The target is a Bacillota protein containing a ribosomal protein eL8/eL30/eS12/Gadd45 domain: MAMPHRLQTAKARAVGTRQTMRALEKGIAEVVFVAQDAEERVTRPVLELARRRGIPCVPVATMSELGKHCNINVGAATAAILRSELPRRATASG

The starting binder is a nanobody, numbered sequentially along its chain: DVQLVESGGGLVQAGGSLRLSCAASGFTFSDYGMYWGRQAPGKGREWVSGIWWDGRPMYYADSVKGRFTISRDNAKNTLYLQMNNLKPEDTALYYCARFKTGKPAYDYWGQGTQVTVSS

This is the structural model for those sequences.
Amino acid sequence: MAMPHRLQTAKARAVGTRQTMRALEKGIAEVVFVAQDAEERVTRPVLELARRRGIPCVPVATMSELGKHCNINVGAATAAILRSELPRRATASG
Amino acid sequence: DVQLVESGGGLVQAGGSLRLSCAASGFTFSDYGMYWGRQAPGKGREWVSGIWWDGRPMYYADSVKGRFTISRDNAKNTLYLQMNNLKPEDTALYYCARFKTGKPAYDYWGQGTQVTVSS
Repeated sequence: MAMPHRLQTAKARAVGTRQTMRALEKGIAEVVFVAQDAEERVTRPVLELARRRGIPCVPVATMSELGKHCNINVGAATAAILRSELPRRATASG
Repeated sequence: DVQLVESGGGLVQAGGSLRLSCAASGFTFSDYGMYWGRQAPGKGREWVSGIWWDGRPMYYADSVKGRFTISRDNAKNTLYLQMNNLKPEDTALYYCARFKTGKPAYDYWGQGTQVTVSS
């Protein structure tokens, strides 16, 4: 399955640079997507934090394409798939 | 003018190894992350692996994780892909690309280097 398709069907996602940065800061980003036609000044802080945190980054050709993968009608410079809970081994409180 | 020249491909038996190189010129190599991509005949392109400007790995496709290792030598302006335990499904044209935002994806065009894995 292509990685951008995973974003379109993800149960939890961050859309846009502000949400993506917050997800990285909170440690809940699983993978980050970056539009290649987005301005460097917009993408640089996201890329630097993803690098520092060891979070995979996947390029997407355009902001329009990334927005479409996020199911929105505008472009997005960055986005992320968010971690759900850890694998369930003893999730039942009972 | 940006130039990326791939080399090191060839015909290899399944289980074998190859090391690909990508020689870069026309830009400050150490300022950019880099990617390897591949395209099998009759199939779409897929990203294989990416690497940050400082040599930290950025991405591995699930199909190659544990078998391929991306690396770079900034002093030599060269990107590498060590491919171990090769499988017939790894047969493809392999190409390198500079990761840069603010430019269209056409910067990913290189000649590529052919890797053919026989069973």

The site on the target comprises a helix bearing Thr43, Leu47, Ala50 and Arg51, strands carrying Val34 and Cys57 to Pro59, and a loop from Gln36 to Glu39. The binder's CDR2 lies against the helix and the Cys57 strand, while CDR3 reaches the loop. All structures and changes in binding described here are computational predictions, with no laboratory measurement behind them. Each variant is made from, and compared with, the baseline, meaning the best design so far.

What does Thr101Asp do in CDR3? It is predicted to destabilize the complex severely. Threonine rests against the target's Gln36 and Thr43 and hydrogen-bonds to Thr43 and the Ala38 backbone. With aspartate, the binder cannot be placed reliably, perhaps because a charge is costly in this snug spot.

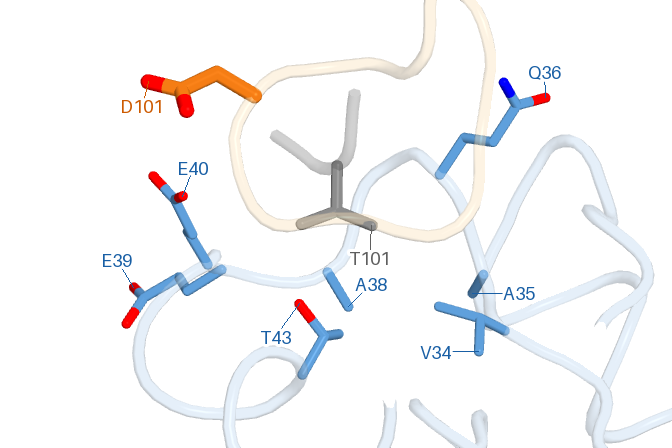
Thr101Asp laid onto the earlier pose near Gln36, Ala38 and Thr43, with the old side chain gray, the new one orange and target residues blue. The close-ups each come from a single predicted structure, whose polar contacts are dashed; the text goes by what most predictions agree on, which may be fewer bonds.

How does Lys103Ser, further along CDR3, fare? It scores above the baseline and is carried forward. Lys103 makes a backbone hydrogen bond with the target's Gln36, whereas serine only grazes that residue here, so the contacts do not explain the gain.

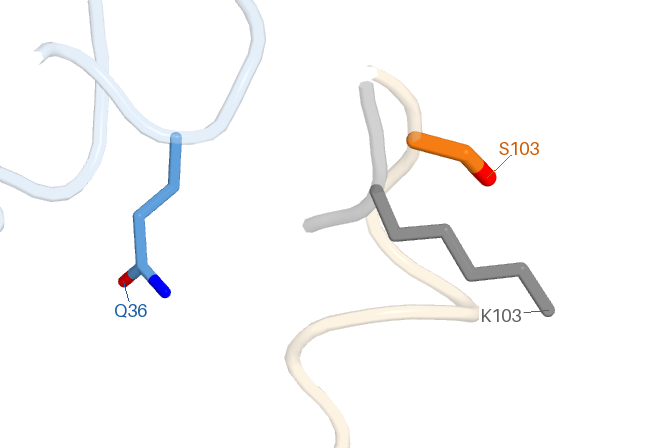
Lys103Ser beside the target's Gln36.

What follows from Thr101Asn, a neutral, polar replacement? The variant scores below the baseline. Asparagine keeps the hydrogen bond and packing with the target's Thr43 but gives up Gln36, and binder Met58 leaves target Pro56. Threonine's compact, branched shape seems to matter along with its polarity.

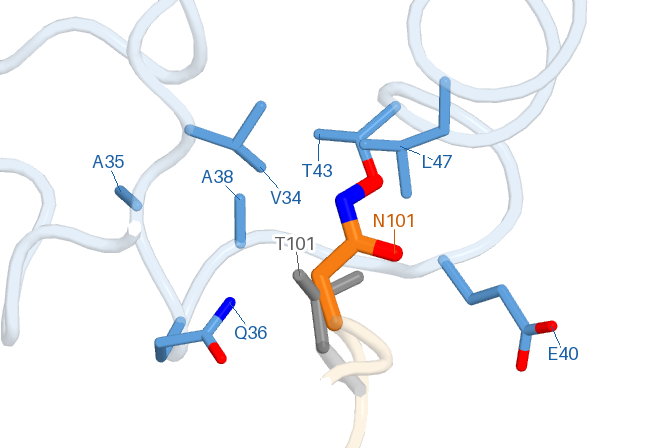
Thr101Asn with the target's Gln36, Ala38 and Thr43.

What happens when Gly102Lys adds a side chain to CDR3? The predicted result is a much less stable complex. Glycine's backbone hydrogen-bonds to those of the target's Gln36 and Ala38, while lysine merely brushes Glu39. The binder's neighboring Thr101 also loses its hold, suggesting that the loop no longer seats closely.

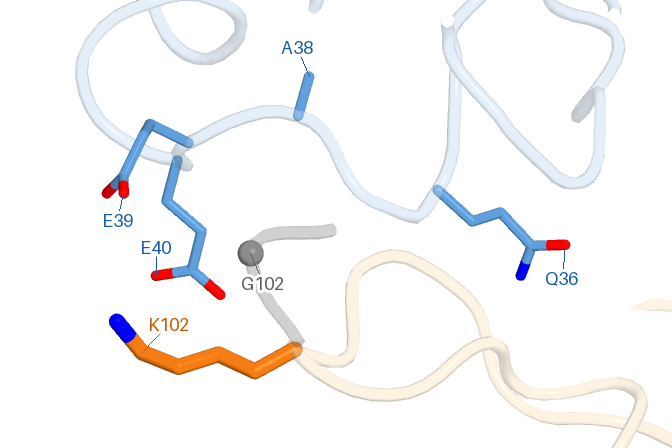
Gly102Lys near the target's Gln36, Ala38 and Glu39.

In CDR2, how does Trp52Asn compare? It falls far below the baseline. Tryptophan spans the target's Ala50, Arg51 and Cys57, and the variant has no dependable modelled arrangement. A small amide probably cannot cover this surface between helix and strand.

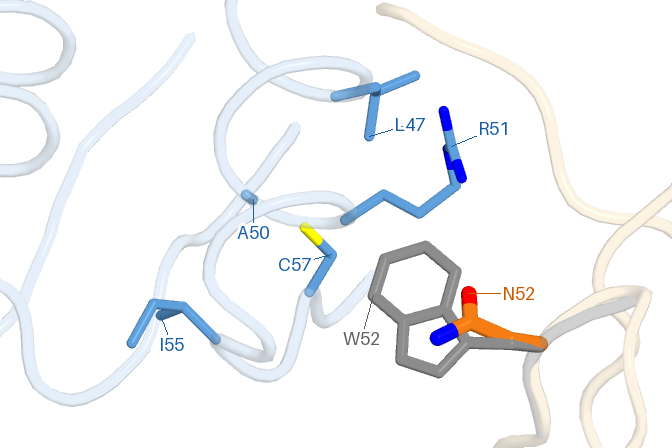
Trp52Asn laid onto the earlier pose, by the target's Ala50, Arg51 and Cys57.

What is the effect of Met58Tyr, also in CDR2? The mutation is predicted to destabilize the complex greatly. Methionine lies along the target's Pro56 and Cys57, but with tyrosine the binder's placement becomes uncertain. A rigid ring may not fit where a flexible chain does.

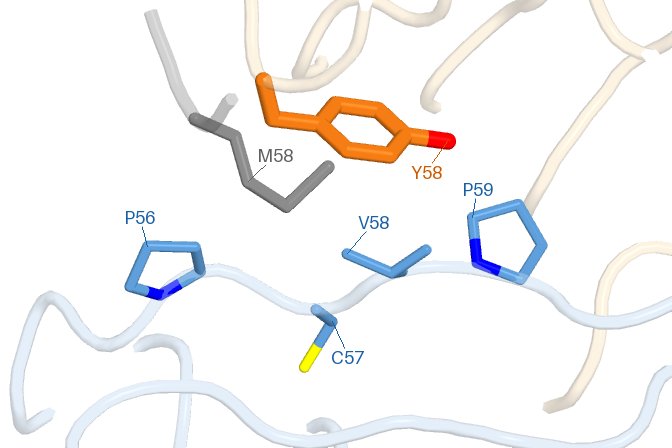
Met58Tyr alongside target residues Pro56 to Pro59.

Where does Gly102Phe land? It scores below the baseline. Phenylalanine lies against the target from Asp37 to Glu40, but the backbone bonds to Gln36 and Ala38 disappear, as do the contacts of binder Thr101. The added packing apparently fails to repay those losses.

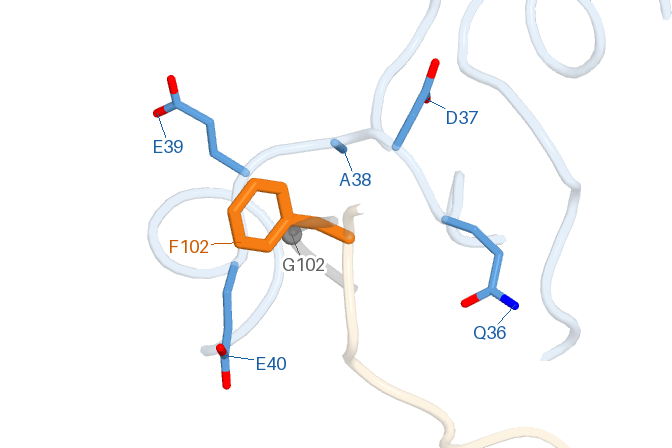
Gly102Phe with target residues Gln36 to Glu40.

What comes of enlarging a CDR3 ring with Phe99Trp? The complex is predicted to be less stable. Phenylalanine occupies a hydrophobic patch formed by the target's Val34, Leu47, Cys57 and Pro59, and tryptophan trades Cys57 for Val58. Binder Trp52 and Met58 also lose target Ala50 and Pro56, respectively, so the extra bulk may shift the fit.

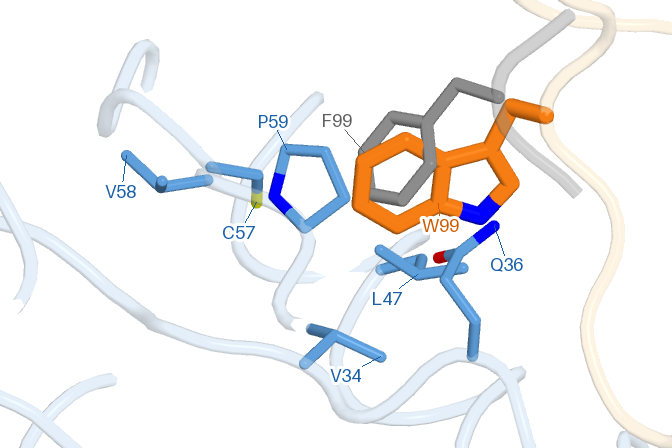
Phe99Trp among the target's Val34, Leu47 and Pro59.

How does Asp107Asn, which removes a CDR3 charge, turn out? It is predicted to stabilize the complex and joins Lys103Ser in the baseline. Neither residue touches the target consistently. Elsewhere, binder Met58 gains a backbone hydrogen bond with target Cys57 and loses contact with Pro56, but the cause of the benefit is unclear.

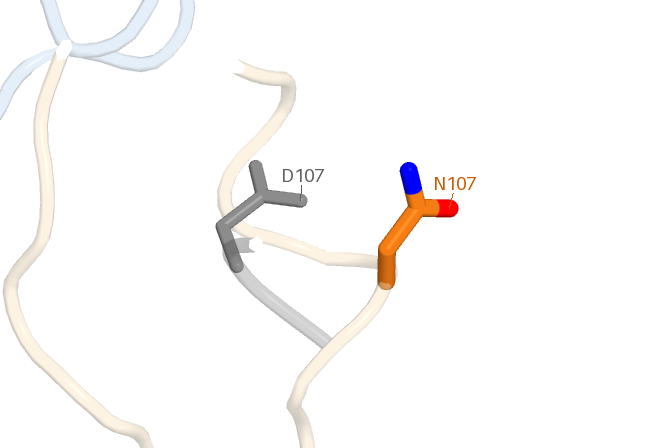
Asp107Asn, with the old binder laid onto the new pose and no target residue near enough to draw.

What about exchanging aromatics with Trp52Tyr? This variant scores below the baseline. Tyrosine retains the target's Leu47 and Arg51 and picks up Ala50, but misses Cys57. Binder Trp47 and Phe99 also lose interactions with target Pro59. Despite gains at binder Asp54 and Thr101, the smaller ring seems less able to bridge helix and strand.

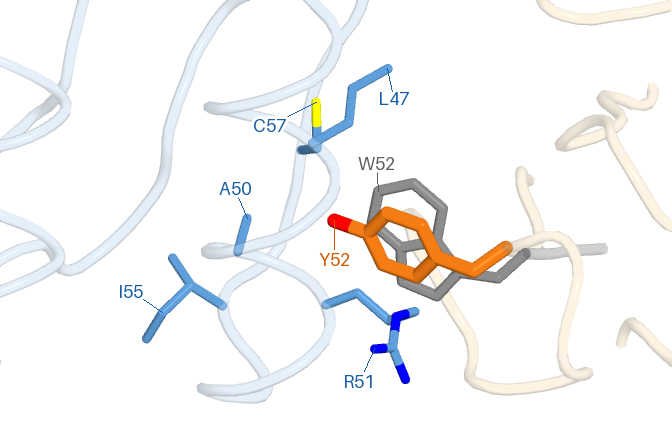
Trp52Tyr with the target's Leu47, Ala50, Arg51 and Cys57.

Next door, what does Trp53Ser do? A large destabilization is predicted. Tryptophan leans on the target's Arg51, whereas serine makes no lasting contact. Aromatic faces pair well with arginine, and losing that pairing probably outweighs a hydrogen bond gained between binder Thr101 and target Ala38.

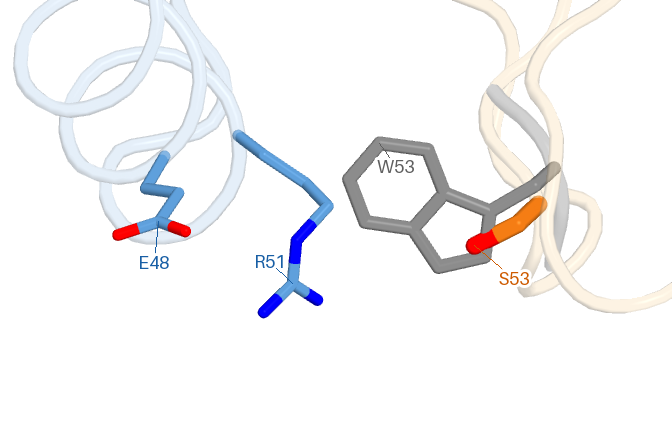
Trp53Ser near the target's Glu48 and Arg51.

How does the complex respond to Met58Val? The variant scores far below the baseline. Methionine's packing and backbone bond with target Cys57 give way to contact with Pro56, while binder Trp52 and Tyr59 lose target Leu47 and Val58, respectively. Taken with the tyrosine result, this suggests a need for a long, unbranched side chain.

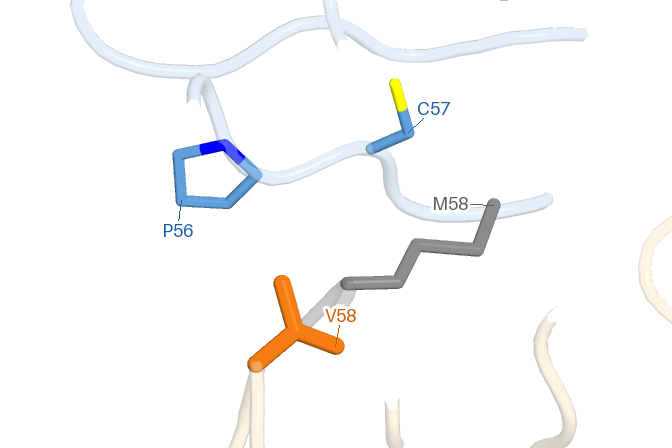
Met58Val beside the target's Pro56 and Cys57.

What results from Asp54Tyr in CDR2? It is predicted to destabilize the complex sharply. Aspartate forms a salt bridge with the target's Arg51, which neutral tyrosine cannot supply. That is a plausible cause, though the variant yields no trustworthy structure to inspect.

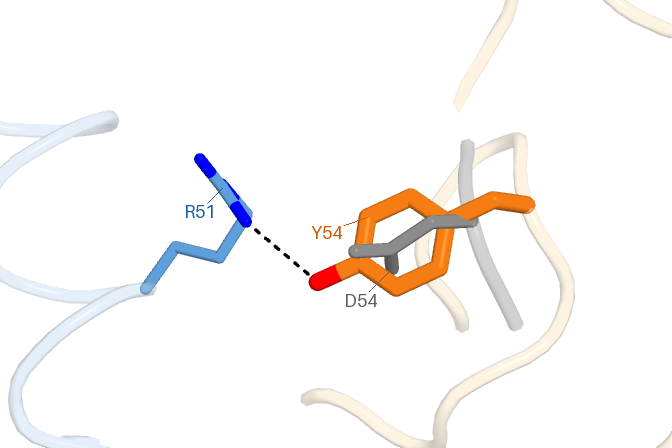
Asp54Tyr with the target's Arg51.

How does Arg98Lys, which preserves a CDR3 charge, compare? It scores below the baseline. Arginine only skims the target's Gln36, and lysine has no regular partner on the target. So small a difference in contact leaves the result unexplained.

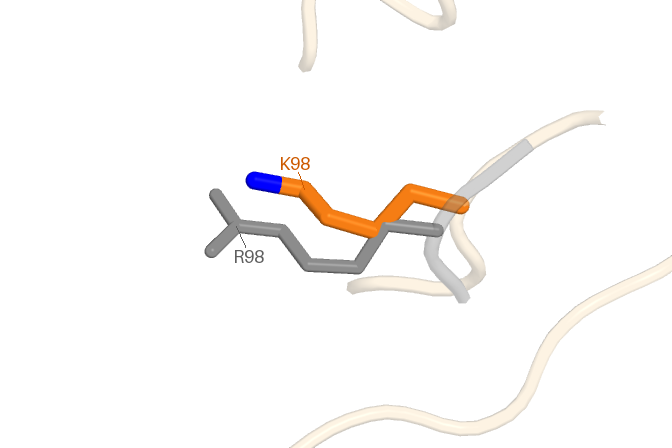
Arg98Lys, with no target residue within drawing range.

And Gly102Tyr? This mutation is expected to destabilize the complex. Tyrosine hardly reaches the target's Gln36, and glycine's backbone bonds to Gln36 and Ala38 vanish. Binder Arg56 and Met58 lose hydrogen bonds too. As with lysine and phenylalanine, a bulky side chain appears to obstruct the close approach of the backbones.

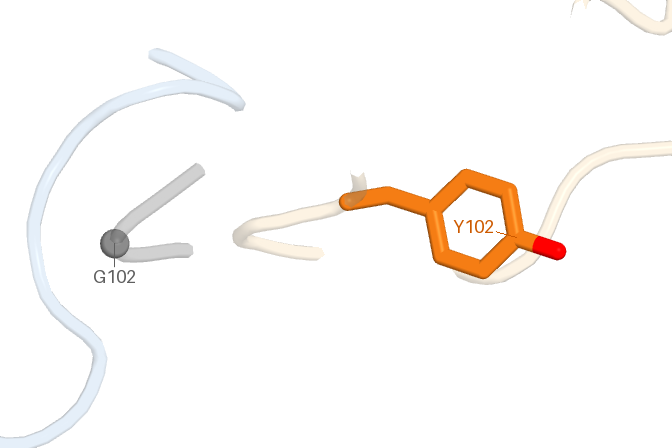
Gly102Tyr, with the old binder laid onto the new pose and no target residue close enough to show.

What happens when Phe99Leu makes this position aliphatic? The variant scores below the baseline. Leucine still meets the target's Leu47 and Pro59, while contacts elsewhere are both gained and lost. They offer no clear explanation, but since tryptophan also falls short, phenylalanine's size may suit the patch best.

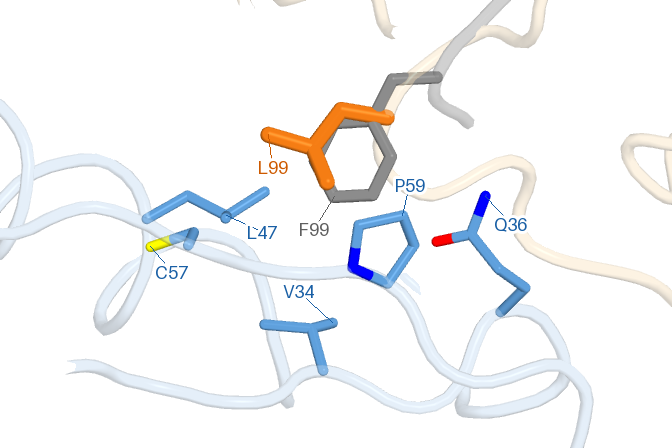
Phe99Leu among the target's Val34, Leu47 and Pro59.

What does Trp52Asn do now that the baseline carries Asn107? Once more, it is predicted to destabilize the complex heavily. Tryptophan here covers the target's Leu47, Arg51 and Cys57, and with asparagine no reliable placement emerges. The apparent need for a broad ring holds in both backgrounds.

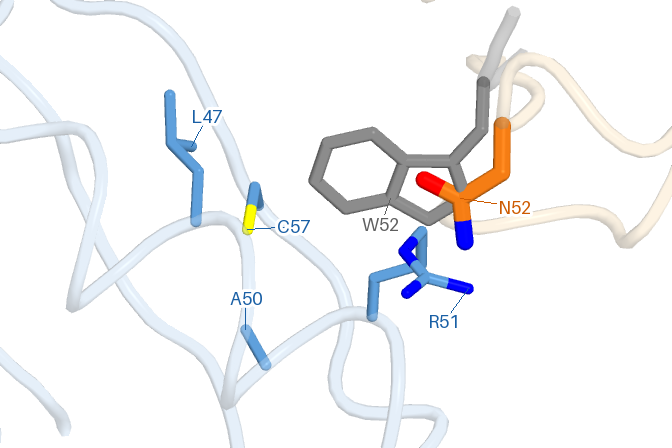
Trp52Asn by the target's Leu47, Arg51 and Cys57.

How does Arg56Gln in CDR2 fare? It scores above the baseline and is kept. Arginine hydrogen-bonds to the backbone of the target's Arg51 but brings like charges together. Glutamine rests against Arg51 without that bond, so relief of repulsion is a likely reason. Binder Trp52, Trp53 and Met58 also gain packing, although Met58 loses its backbone bond to target Cys57.

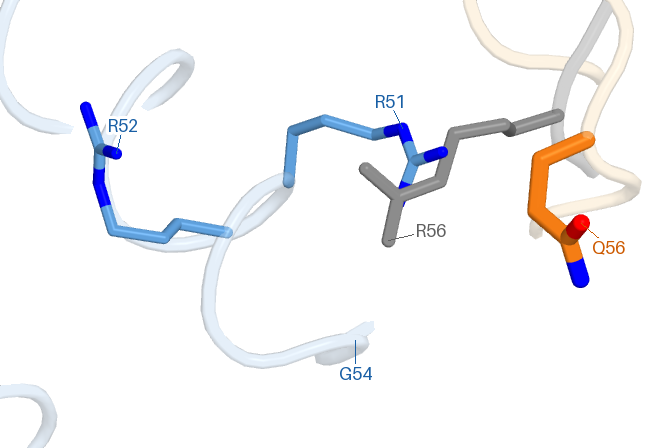
Arg56Gln near the target's Arg51, Arg52 and Gly54.

What is the effect of Tyr59Trp in CDR2? It is predicted to destabilize the complex substantially. Tyrosine contacts the target's Met3 and Val58. Tryptophan keeps Val58 and adds a hydrogen bond to the Cys57 backbone, but loses Met3. The larger ring may fit poorly, though these contacts hardly account for so large a drop.

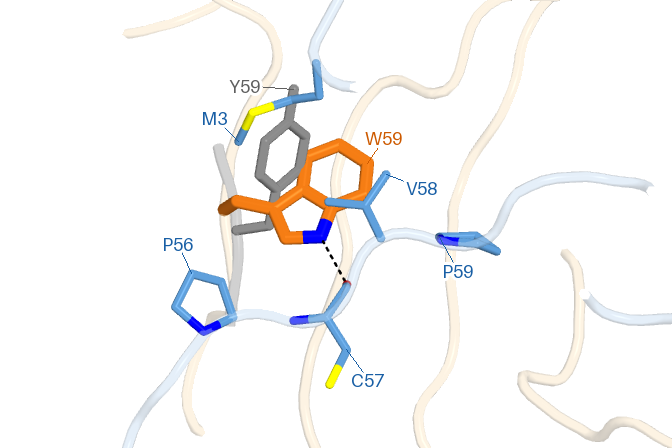
Tyr59Trp with the target's Met3, Cys57 and Val58.

The best design overall, Lys103Ser/Asp107Asn/Arg56Gln, scores far above the start and has a confidently predicted interface: DVQLVESGGGLVQAGGSLRLSCAASGFTFSDYGMYWGRQAPGKGREWVSGIWWDGQPMYYADSVKGRFTISRDNAKNTLYLQMNNLKPEDTALYYCARFKTGSPAYNYWGQGTQVTVSS

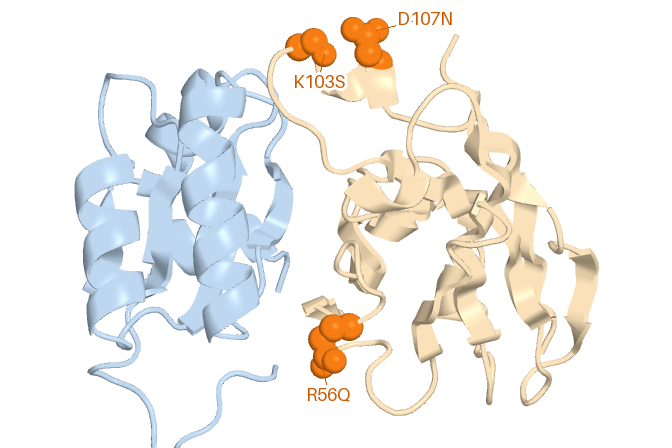
The whole final complex, with the target pale blue, the binder pale orange and the side chains of Lys103Ser/Asp107Asn/Arg56Gln as orange spheres.

Against this target, the predictions favor a binder that covers the helix and adjoining strand with well-fitted, largely hydrophobic side chains: broad Trp52, flexible Met58, and the rings of Tyr59 and Phe99. The binder's Tyr35 and Trp47 also hydrogen-bond to that strand, though no variant tests them. Around the target's Arg51, the preferred binder residues are aromatic Trp53, acidic Asp54 and neutral Gln56.

At the target's Gln36 loop, the predictions favor small binder residues that let the backbones meet: Thr101, Gly102 and Ser103, whose backbone does bond with Gln36 in the final model. At the margins, Arg98 and Asn107 are preferred for reasons the contacts do not reveal. The changes to avoid are a positive charge at binder position 56, bulk at 102, aspartate or asparagine at 101, loss of the salt bridge at 54, and resizing of the hydrophobic residues, even when the replacement offers a new contact.